# A helical minibinder against a Nostocales chemotaxis protein

The starting design is a 94-residue minibinder that lays two helices against a largely helical face of its target, a chemotaxis protein from Nostocales. All structures and binding effects here are computational predictions, not measurements.

Target sequence: MSKELTPDDLQQQAENYRKVVKASMDRRDTLKAKIKDFKQQKVSGAKIKGLEDEIRLLDSQTQDLLSKAYDLDALGIMSIMTNLENAKEQIKATTDKVLKAIQKFNDMKELLRVLSLFVRLGAAIVNTVATGGAPADQIATLVSEVDNLTFNL

Starting design: DDEDEDEDEYDGDLYVDDAEKHTKRQEEIVDELKEMKKEGKISDEEFKKLKDRIAEILKKWEEDFEWLAEEGLVSKEFLEKKKKVLEKILEKLQ

Co-folded model of the target and the binder:
Amino acid sequence: MSKELTPDDLQQQAENYRKVVKASMDRRDTLKAKIKDFKQQKVSGAKIKGLEDEIRLLDSQTQDLLSKAYDLDALGIMSIMTNLENAKEQIKATTDKVLKAIQKFNDMKELLRVLSLFVRLGAAIVNTVATGGAPADQIATLVSEVDNLTFNL
Amino acid sequence: DDEDEDEDEYDGDLYVDDAEKHTKRQEEIVDELKEMKKEGKISDEEFKKLKDRIAEILKKWEEDFEWLAEEGLVSKEFLEKKKKVLEKILEKLQ
């Protein structure tokens, strides 16, 4: 019943990953605008390169997030039933916190850490569905780690 | 300062390879679904729901590819190739 991840739940989680990707790309646009502004102000090349490196790291995480969305799309089609109790609400709440972190964190290292955890959460969900629930503790742990990084939001 | 204002030069090779993997898997899923229907393993109602779901998913994937091309993370040539692959998969659902 409502305790199982349905095909619709997997579809919703794929959409949640797409939302995080879109928000991350808005942040990417902000970084690109900052680079353009720094170039007009003739700020040193080293500072601009640092921002370009941040964009490359963000793009790598964004690609991983989108790949997990496509994994979830495929699994949702297979109509896989799972025994993940309470994971549905925790995953939704975690997604909202990640979206807020993308908008509010100024420190790129903190943001990339949150995105990395969200990628790992997506992988844990996929593995749980594929193995019939074995890594449920990993999902709870990753949710807790995101909560810890985002609790002041 | 000589960093290029770039299209990101299609540094999205991972996006390209990843898209190939995922579209191939969707085509295999469609092939399996059609075989299951032919063998009577799923009802007409179940088959229709899965067809509609796959079509909705592939439309979202096309939108993602269009957006990646707009952002310069993949080429317009990649986009046109992938649109054709998605159309092929959708035609198999018929």

The binder's first helix runs past target Gln63, Ser67 and Ala74. Its second covers target Ile77 and Tyr70 and forms salt bridges to target Glu15 and Arg18. Each round alters the current lead, the best design so far. Residues belong to the binder unless marked as the target's.

## The middle of helix 1 and the loop after helix 2

Round 1 tries His22Arg/Leu73Glu. His22 hydrogen-bonds to target Ser67 and rests against target Tyr70 and Asp71, while Leu73 touches target Met25. Against the target, the variant is predicted to perform far worse than the starting design. No reliable placement emerges; arginine may be too long for its site, or glutamate too polar beside methionine.

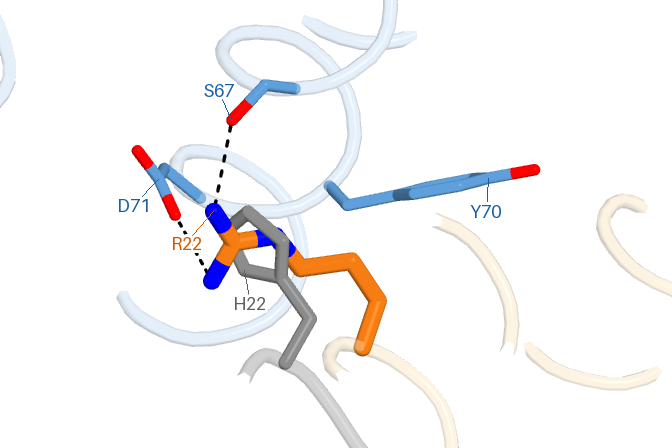
His22Arg, with the old side chain in gray, the new in orange, and target Ser67, Tyr70 and Asp71 in blue. Here and below, any dashes link polar atoms that lie close in one sampled model; the text follows the consensus of the predictions, so the two can differ.

## Around target Ile77, Tyr70 and the acidic residues

Round 2 tries Leu50Lys/Arg53His. Both original residues touch target Ile77, and Arg53 hydrogen-bonds to target Gln11. After these substitutions, the binder is predicted to hold on far more tightly, and it becomes the current lead. His53 stays against target Ile77, while Lys50 hydrogen-bonds to that residue's backbone and to target Ser79, plausibly anchoring the end of the target helix.

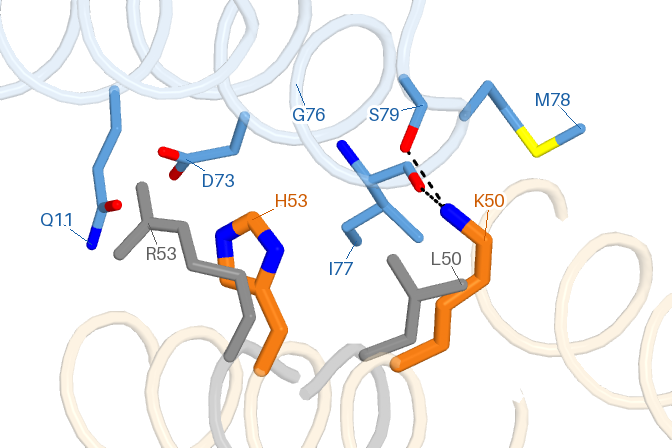
Leu50Lys/Arg53His near target Gln11, Ile77 and Ser79.

Round 3 tries Asp4Glu/Tyr10Ala/Arg25Lys/Trp61Phe. The first two positions make no lasting contact, Arg25 pairs with target Asp71, and Trp61 touches target Tyr70 and hydrogen-bonds to target Asp73. Per the model, the set probably enhances recognition, and it is carried forward. Phe61 keeps the ring contact, but the hydrogen bond and salt bridge disappear, so the contacts do not readily explain the gain.

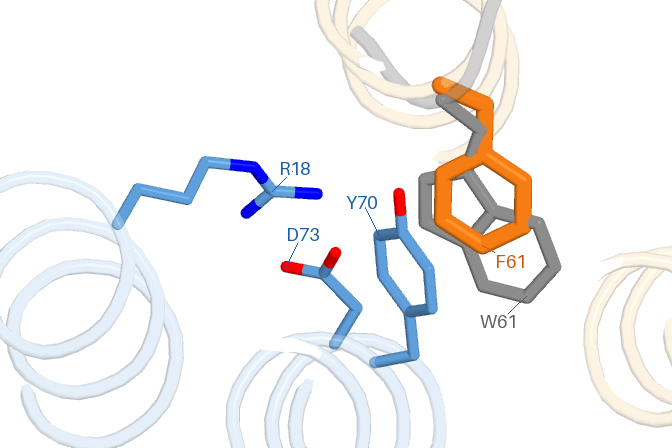
Trp61Phe with target Arg18, Tyr70 and Asp73.

Round 4 tries Ile54Leu/Glu71Gln. Ile54 touches target Ile77, and Glu71 lies near target Asp29. In this variant, the computed bond with the target is stronger, making it the current lead. Leu54 keeps the same partner and Gln71 grazes target Arg28. Relief of repulsion between two acids is a likely reason, though neither substitution is tested alone.

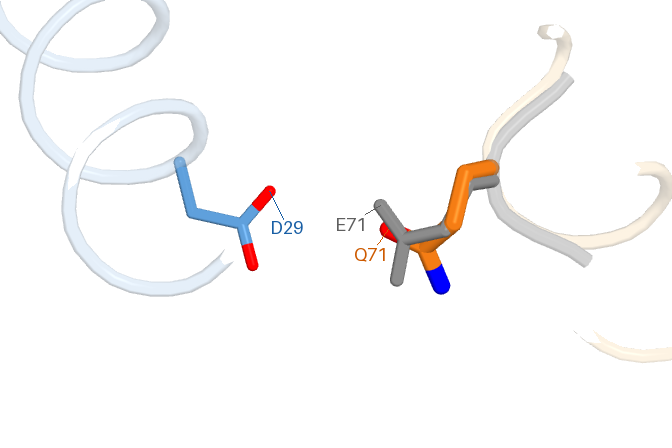
Glu71Gln beside target Asp29.

Round 5 tries His53Trp/Ile57Val/Phe61Asp/Phe65Met. His53 touches target Gln11 and Ile77, Ile57 meets target Asp73 and Ile77, and both phenylalanines lean on target Tyr70. I'd call this a predicted loser for binding. Trp53 spreads farther and Asp61 hydrogen-bonds to the tyrosine, but Val57 loses target Ile77 and Met65 has no stable partner. Stripping the tyrosine of its aromatic neighbours probably outweighs the gains.

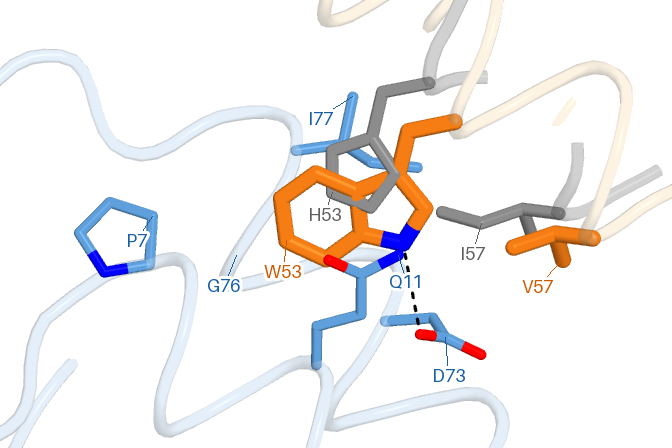
His53Trp/Ile57Val near target Pro7, Gln11, Asp73 and Ile77.

## The target Gln63 patch and the length of helix 2

Round 6 tries Leu14Tyr/Tyr15Phe/Ile29Trp/Leu73Phe. Leu14 touches target Asp59, and Tyr15 hydrogen-bonds to the backbone of target Gln63. Ile29 nestles among target Ala74, Ile77 and Met78, and Leu73 meets target Met25 and Arg28. With these substitutions in place, predicted binding is far looser. Phe15 loses the hydrogen bond and Trp29 retains only target Ala74; either loss could matter.

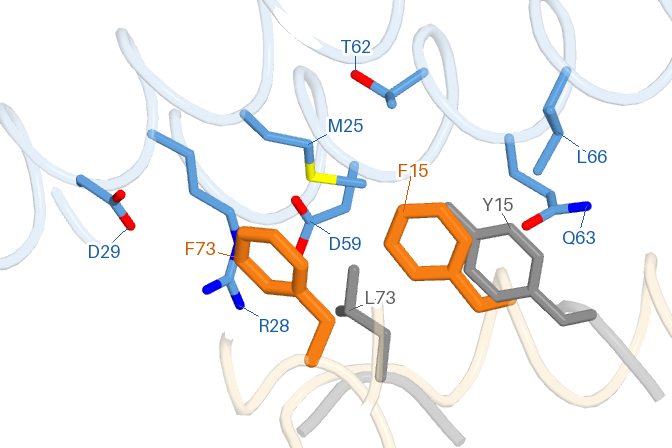
Tyr15Phe/Leu73Phe with target Met25, Arg28, Gln63 and Leu66.

Round 7 tries Leu14Ser/Phe61Tyr, at positions touching target Asp59 and Tyr70 respectively. The variant is predicted to perform worse than the current lead. Tyr61 keeps its partner, whereas Ser14 merely brushes target Gln63, suggesting that the leucine's bulk is missed.

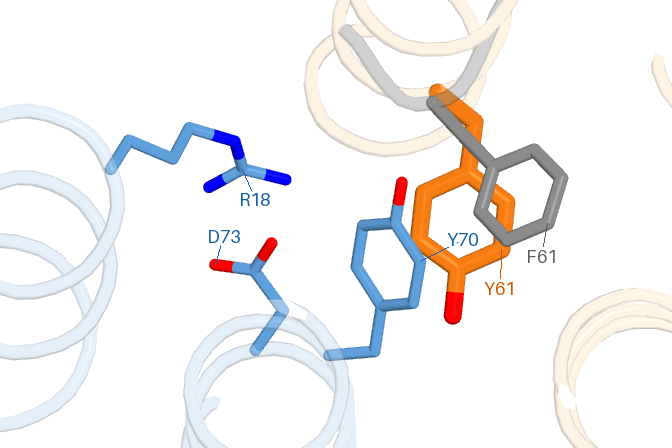
Phe61Tyr with target Arg18, Tyr70 and Asp73.

Round 8 tries His53Arg/Trp67Phe. His53 sits against target Gln11 and Ile77, and Trp67 covers target Val21, Lys22 and Met25. Afterwards, the binder is expected to hold on about as tightly as the current lead, which stays. Arg53 gains a salt bridge to target Asp8 while Phe67 gives up target Val21, so the effects may cancel.

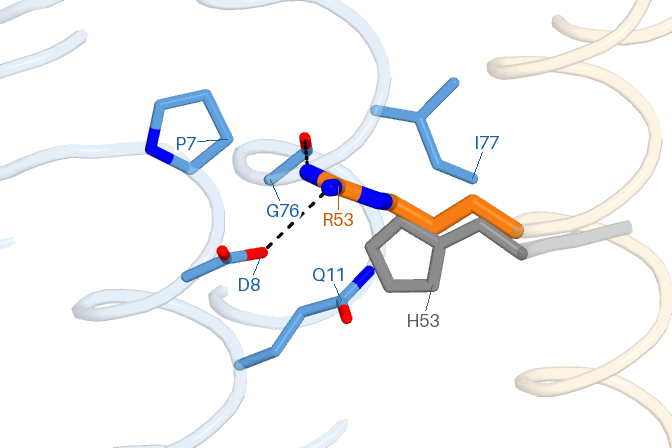
His53Arg near target Pro7, Asp8, Gln11 and Ile77.

Round 9 tries Glu32Asp/Phe61His/Asp64Glu/Leu68Phe. Glu32 touches target Met78, Phe61 meets target Tyr70, and Leu68 skims target Leu66. Asp64 pairs with target Arg18 and hydrogen-bonds to target Tyr70. Per the model, the set probably leaves recognition intact, and it is not kept. Glu64 preserves both polar links, His61 hydrogen-bonds to target Asp73, and Phe68 reaches more surface. Tyr15 and Asp18 lose their hydrogen bonds to target Gln63, perhaps offsetting this.

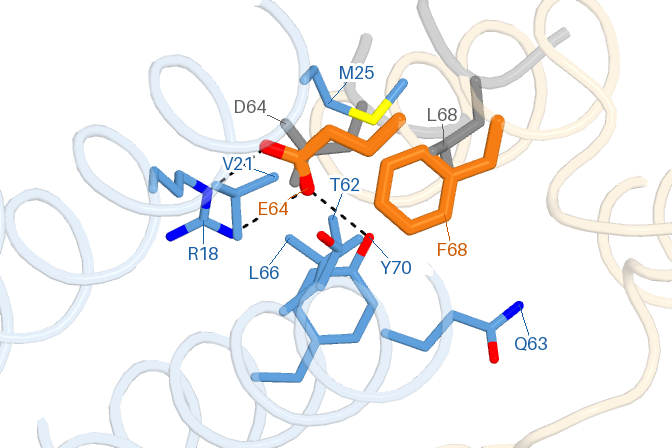
Asp64Glu/Leu68Phe with target Arg18, Gln63, Leu66 and Tyr70.

Round 10 tries Lys34Arg/Ile57Val. Lys34 has no regular partner, and Ile57 lies against target Asp73 and Ile77. In this variant, the modelled bond is about as strong as in the current lead, which is retained. Arg34 remains unengaged and Val57 keeps both partners, so a slightly smaller side chain seems tolerable.

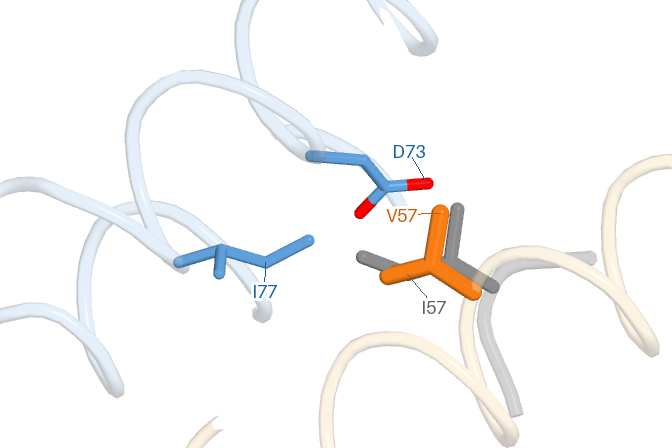
Ile57Val beside target Asp73 and Ile77.

## The flanks of the interface

Round 11 tries Ile29Lys/His53Arg/Lys60Tyr/Trp67Phe. Ile29 and His53 share target Ile77, Lys60 pairs with target Glu15, and Trp67 covers the patch around target Met25. I'd call this a loser for predicted binding. The binder shifts to a different pose, with Lys29 against target Met78 and Ala130, and Tyr60 against target Tyr70. Since the other two substitutions were neutral together in round 8, the new charge at 29 and the lost salt bridge at 60 are the likelier causes.

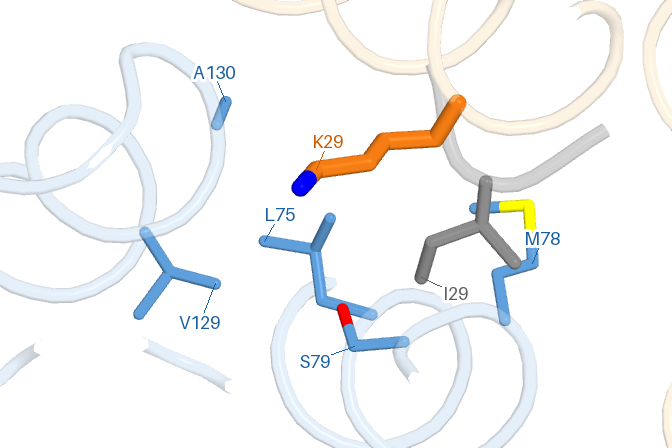
Ile29Lys near target Met78 and Ala130, with the old binder laid onto the new pose.

Round 12 tries Leu14Met/Glu32Leu/Phe61Met/Leu68Phe. The original residues meet target Asp59, Met78, Tyr70 and, faintly, Leu66, in that order. Once these changes are made, the binder is predicted to bind more loosely. Phe68 adds contacts, but Met14 disengages. As in round 9, the hydrogen bonds to target Gln63 vanish, hinting that Phe68 crowds this patch.

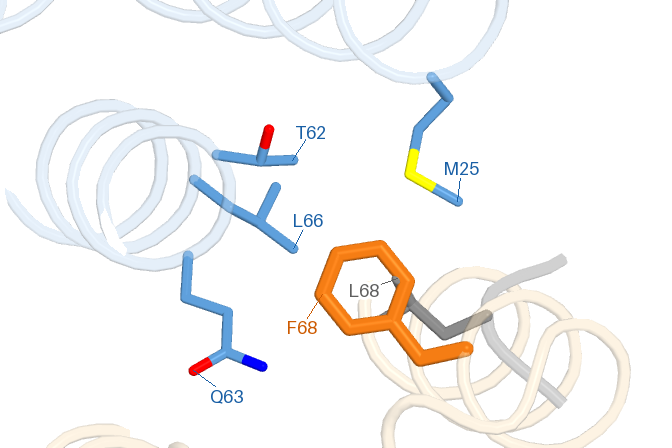
Leu68Phe among target Met25, Thr62, Gln63 and Leu66.

Round 13 tries Leu14Ile/Phe65Tyr, where the old residues touch target Asp59 and Tyr70 respectively. The variant's computed performance is on par with the current lead, which stays. Both contacts survive and Ile14 also reaches target Gln63, so similar size and character appear sufficient.

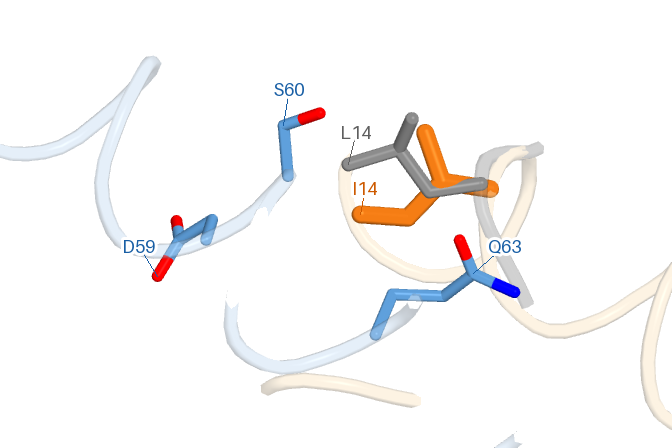
Leu14Ile near target Asp59, Ser60 and Gln63.

## From target Arg18 across to Met78

Round 14 tries Glu32Asp/Asp64Gln. Glu32 rests on target Met78, and Asp64 links target Arg18 and Tyr70. After these substitutions, the predicted hold is far looser. Gln64 makes neither the salt bridge nor the hydrogen bond, and Phe65 leaves target Tyr70. Round 9 tolerated Asp32 alongside Glu64, which points to the missing negative charge at 64.

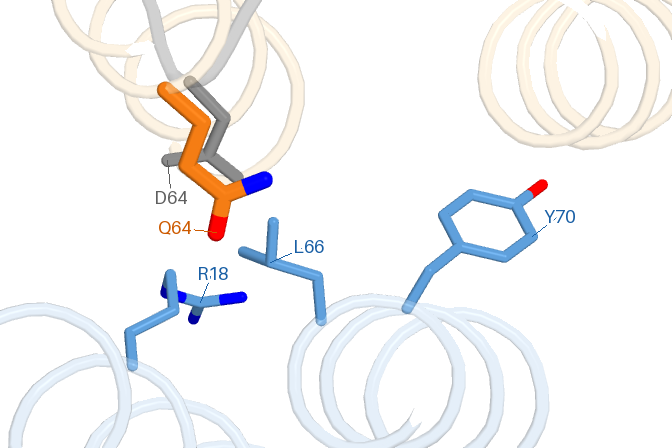
Asp64Gln with target Arg18, Leu66 and Tyr70.

Round 15 tries Ile29Val/Phe61Leu. Ile29 contacts target Ala74, Ile77 and Met78, and Phe61 contacts target Tyr70. Per the model, the pair probably impairs recognition severely. Val29 reaches only target Ile77, and Leu61 still meets the tyrosine but offers no ring. Both sites may be underfilled.

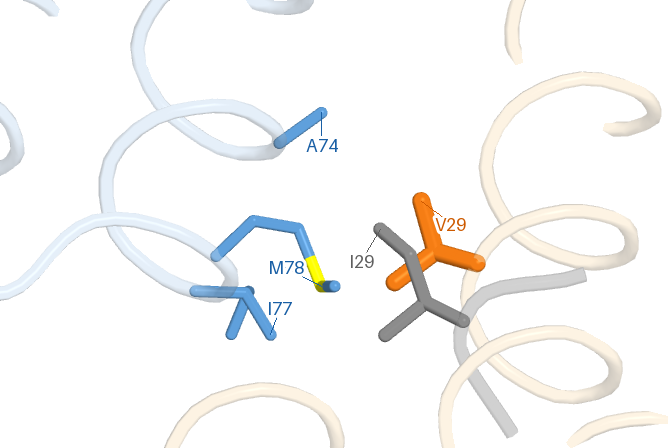
Ile29Val beside target Ala74, Ile77 and Met78.

## The start of helix 1

Round 16 tries Leu14Ser/Tyr15Asn. Leu14 touches target Asp59, while Tyr15 lies across target Gln63 and Leu66. In this variant, the bond with the target is predicted to be far weaker. No dependable pose is found, but two small polar residues probably cannot replace the lost nonpolar surface.

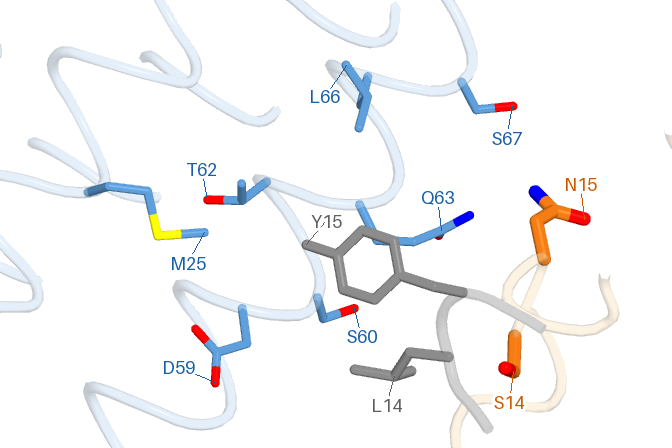
Leu14Ser/Tyr15Asn laid onto the earlier design's pose, near target Asp59, Gln63 and Leu66.

Round 17 tries Tyr15Glu/Asp18Gln/Glu56Asp/Phe61Leu. Tyr15 and Asp18 hydrogen-bond to target Gln63, Asp18 also to target Ser67. Glu56 grazes target Gln11, and Phe61 meets target Tyr70. I'd call this a heavy loser in the predictions. Its placement is too uncertain to assign blame, though an acid at 15 may be unwelcome near target Asp59.

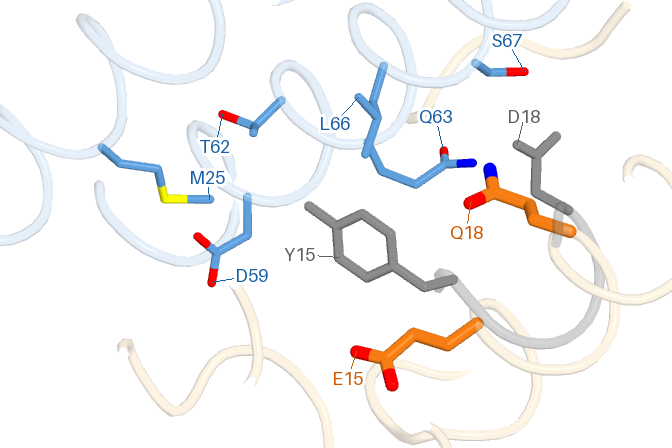
Tyr15Glu/Asp18Gln laid onto the earlier design's pose, near target Asp59, Gln63 and Ser67.

Round 18 tries Tyr15Leu/Lys50Ser. The old residues hydrogen-bond to the target backbone, at Gln63 and Ile77 respectively. With both replaced, the binder is expected to bind far more loosely. Each new side chain only skims its partner, suggesting that anchors are lost at both ends of the interface.

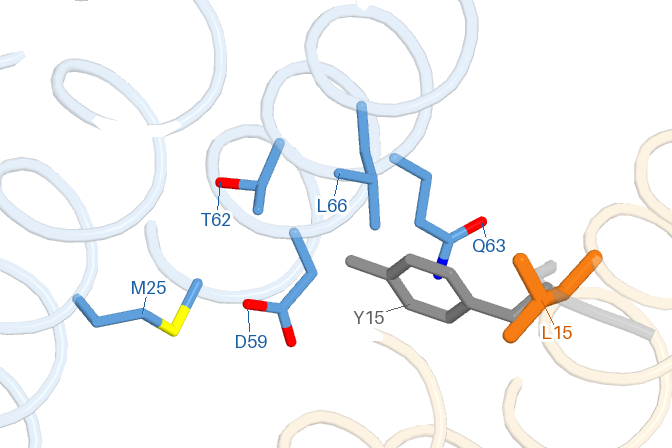
Tyr15Leu near target Thr62, Gln63 and Leu66.

## What this target wants

The best design is the round 4 lead, which carries Asp4Glu/Tyr10Ala/Arg25Lys/Leu50Lys/Arg53His/Ile54Leu/Trp61Phe/Glu71Gln. It is predicted to bind far better than the start, with a confidently modelled interface.

Final design: DDEEEDEDEADGDLYVDDAEKHTKKQEEIVDELKEMKKEGKISDEEFKKKKDHLAEILKKFEEDFEWLAEQGLVSKEFLEKKKKVLEKILEKLQ

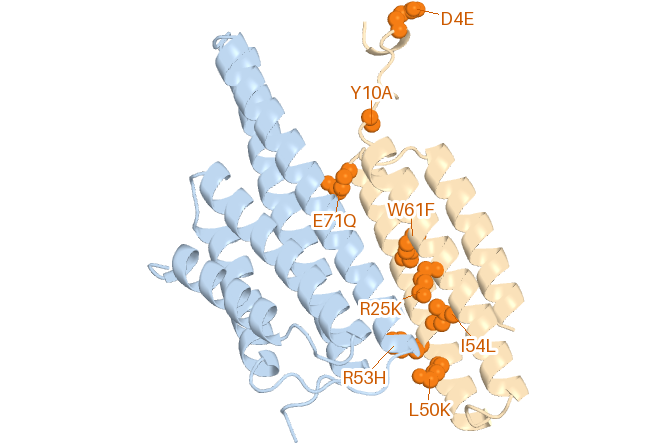
The final complex, with the target pale blue, the binder pale orange, and side chains that differ from the start as orange spheres.

Because substitutions always come in groups, lessons about single positions are inferences. The predictions favor a nonpolar core, with aromatic rings at 61 and 65 against target Tyr70, and isoleucine at 29 plus aliphatic residues at 54 and 57 around target Ile77. They also favor precise polar anchors: Tyr15 and Lys50 reaching the target backbone, Asp18 and His22 at target Ser67, an acid at 64 facing target Arg18, and Lys60 facing target Glu15. At the edges, they prefer leucine or isoleucine at 14 and a neutral residue at 71.

The changes they disfavor are replacing Tyr15, neutralizing 64, resizing or charging 29, and removing the ring at 61. Extra contacts from bulkier side chains bring no predicted benefit when these anchors are lost along the way.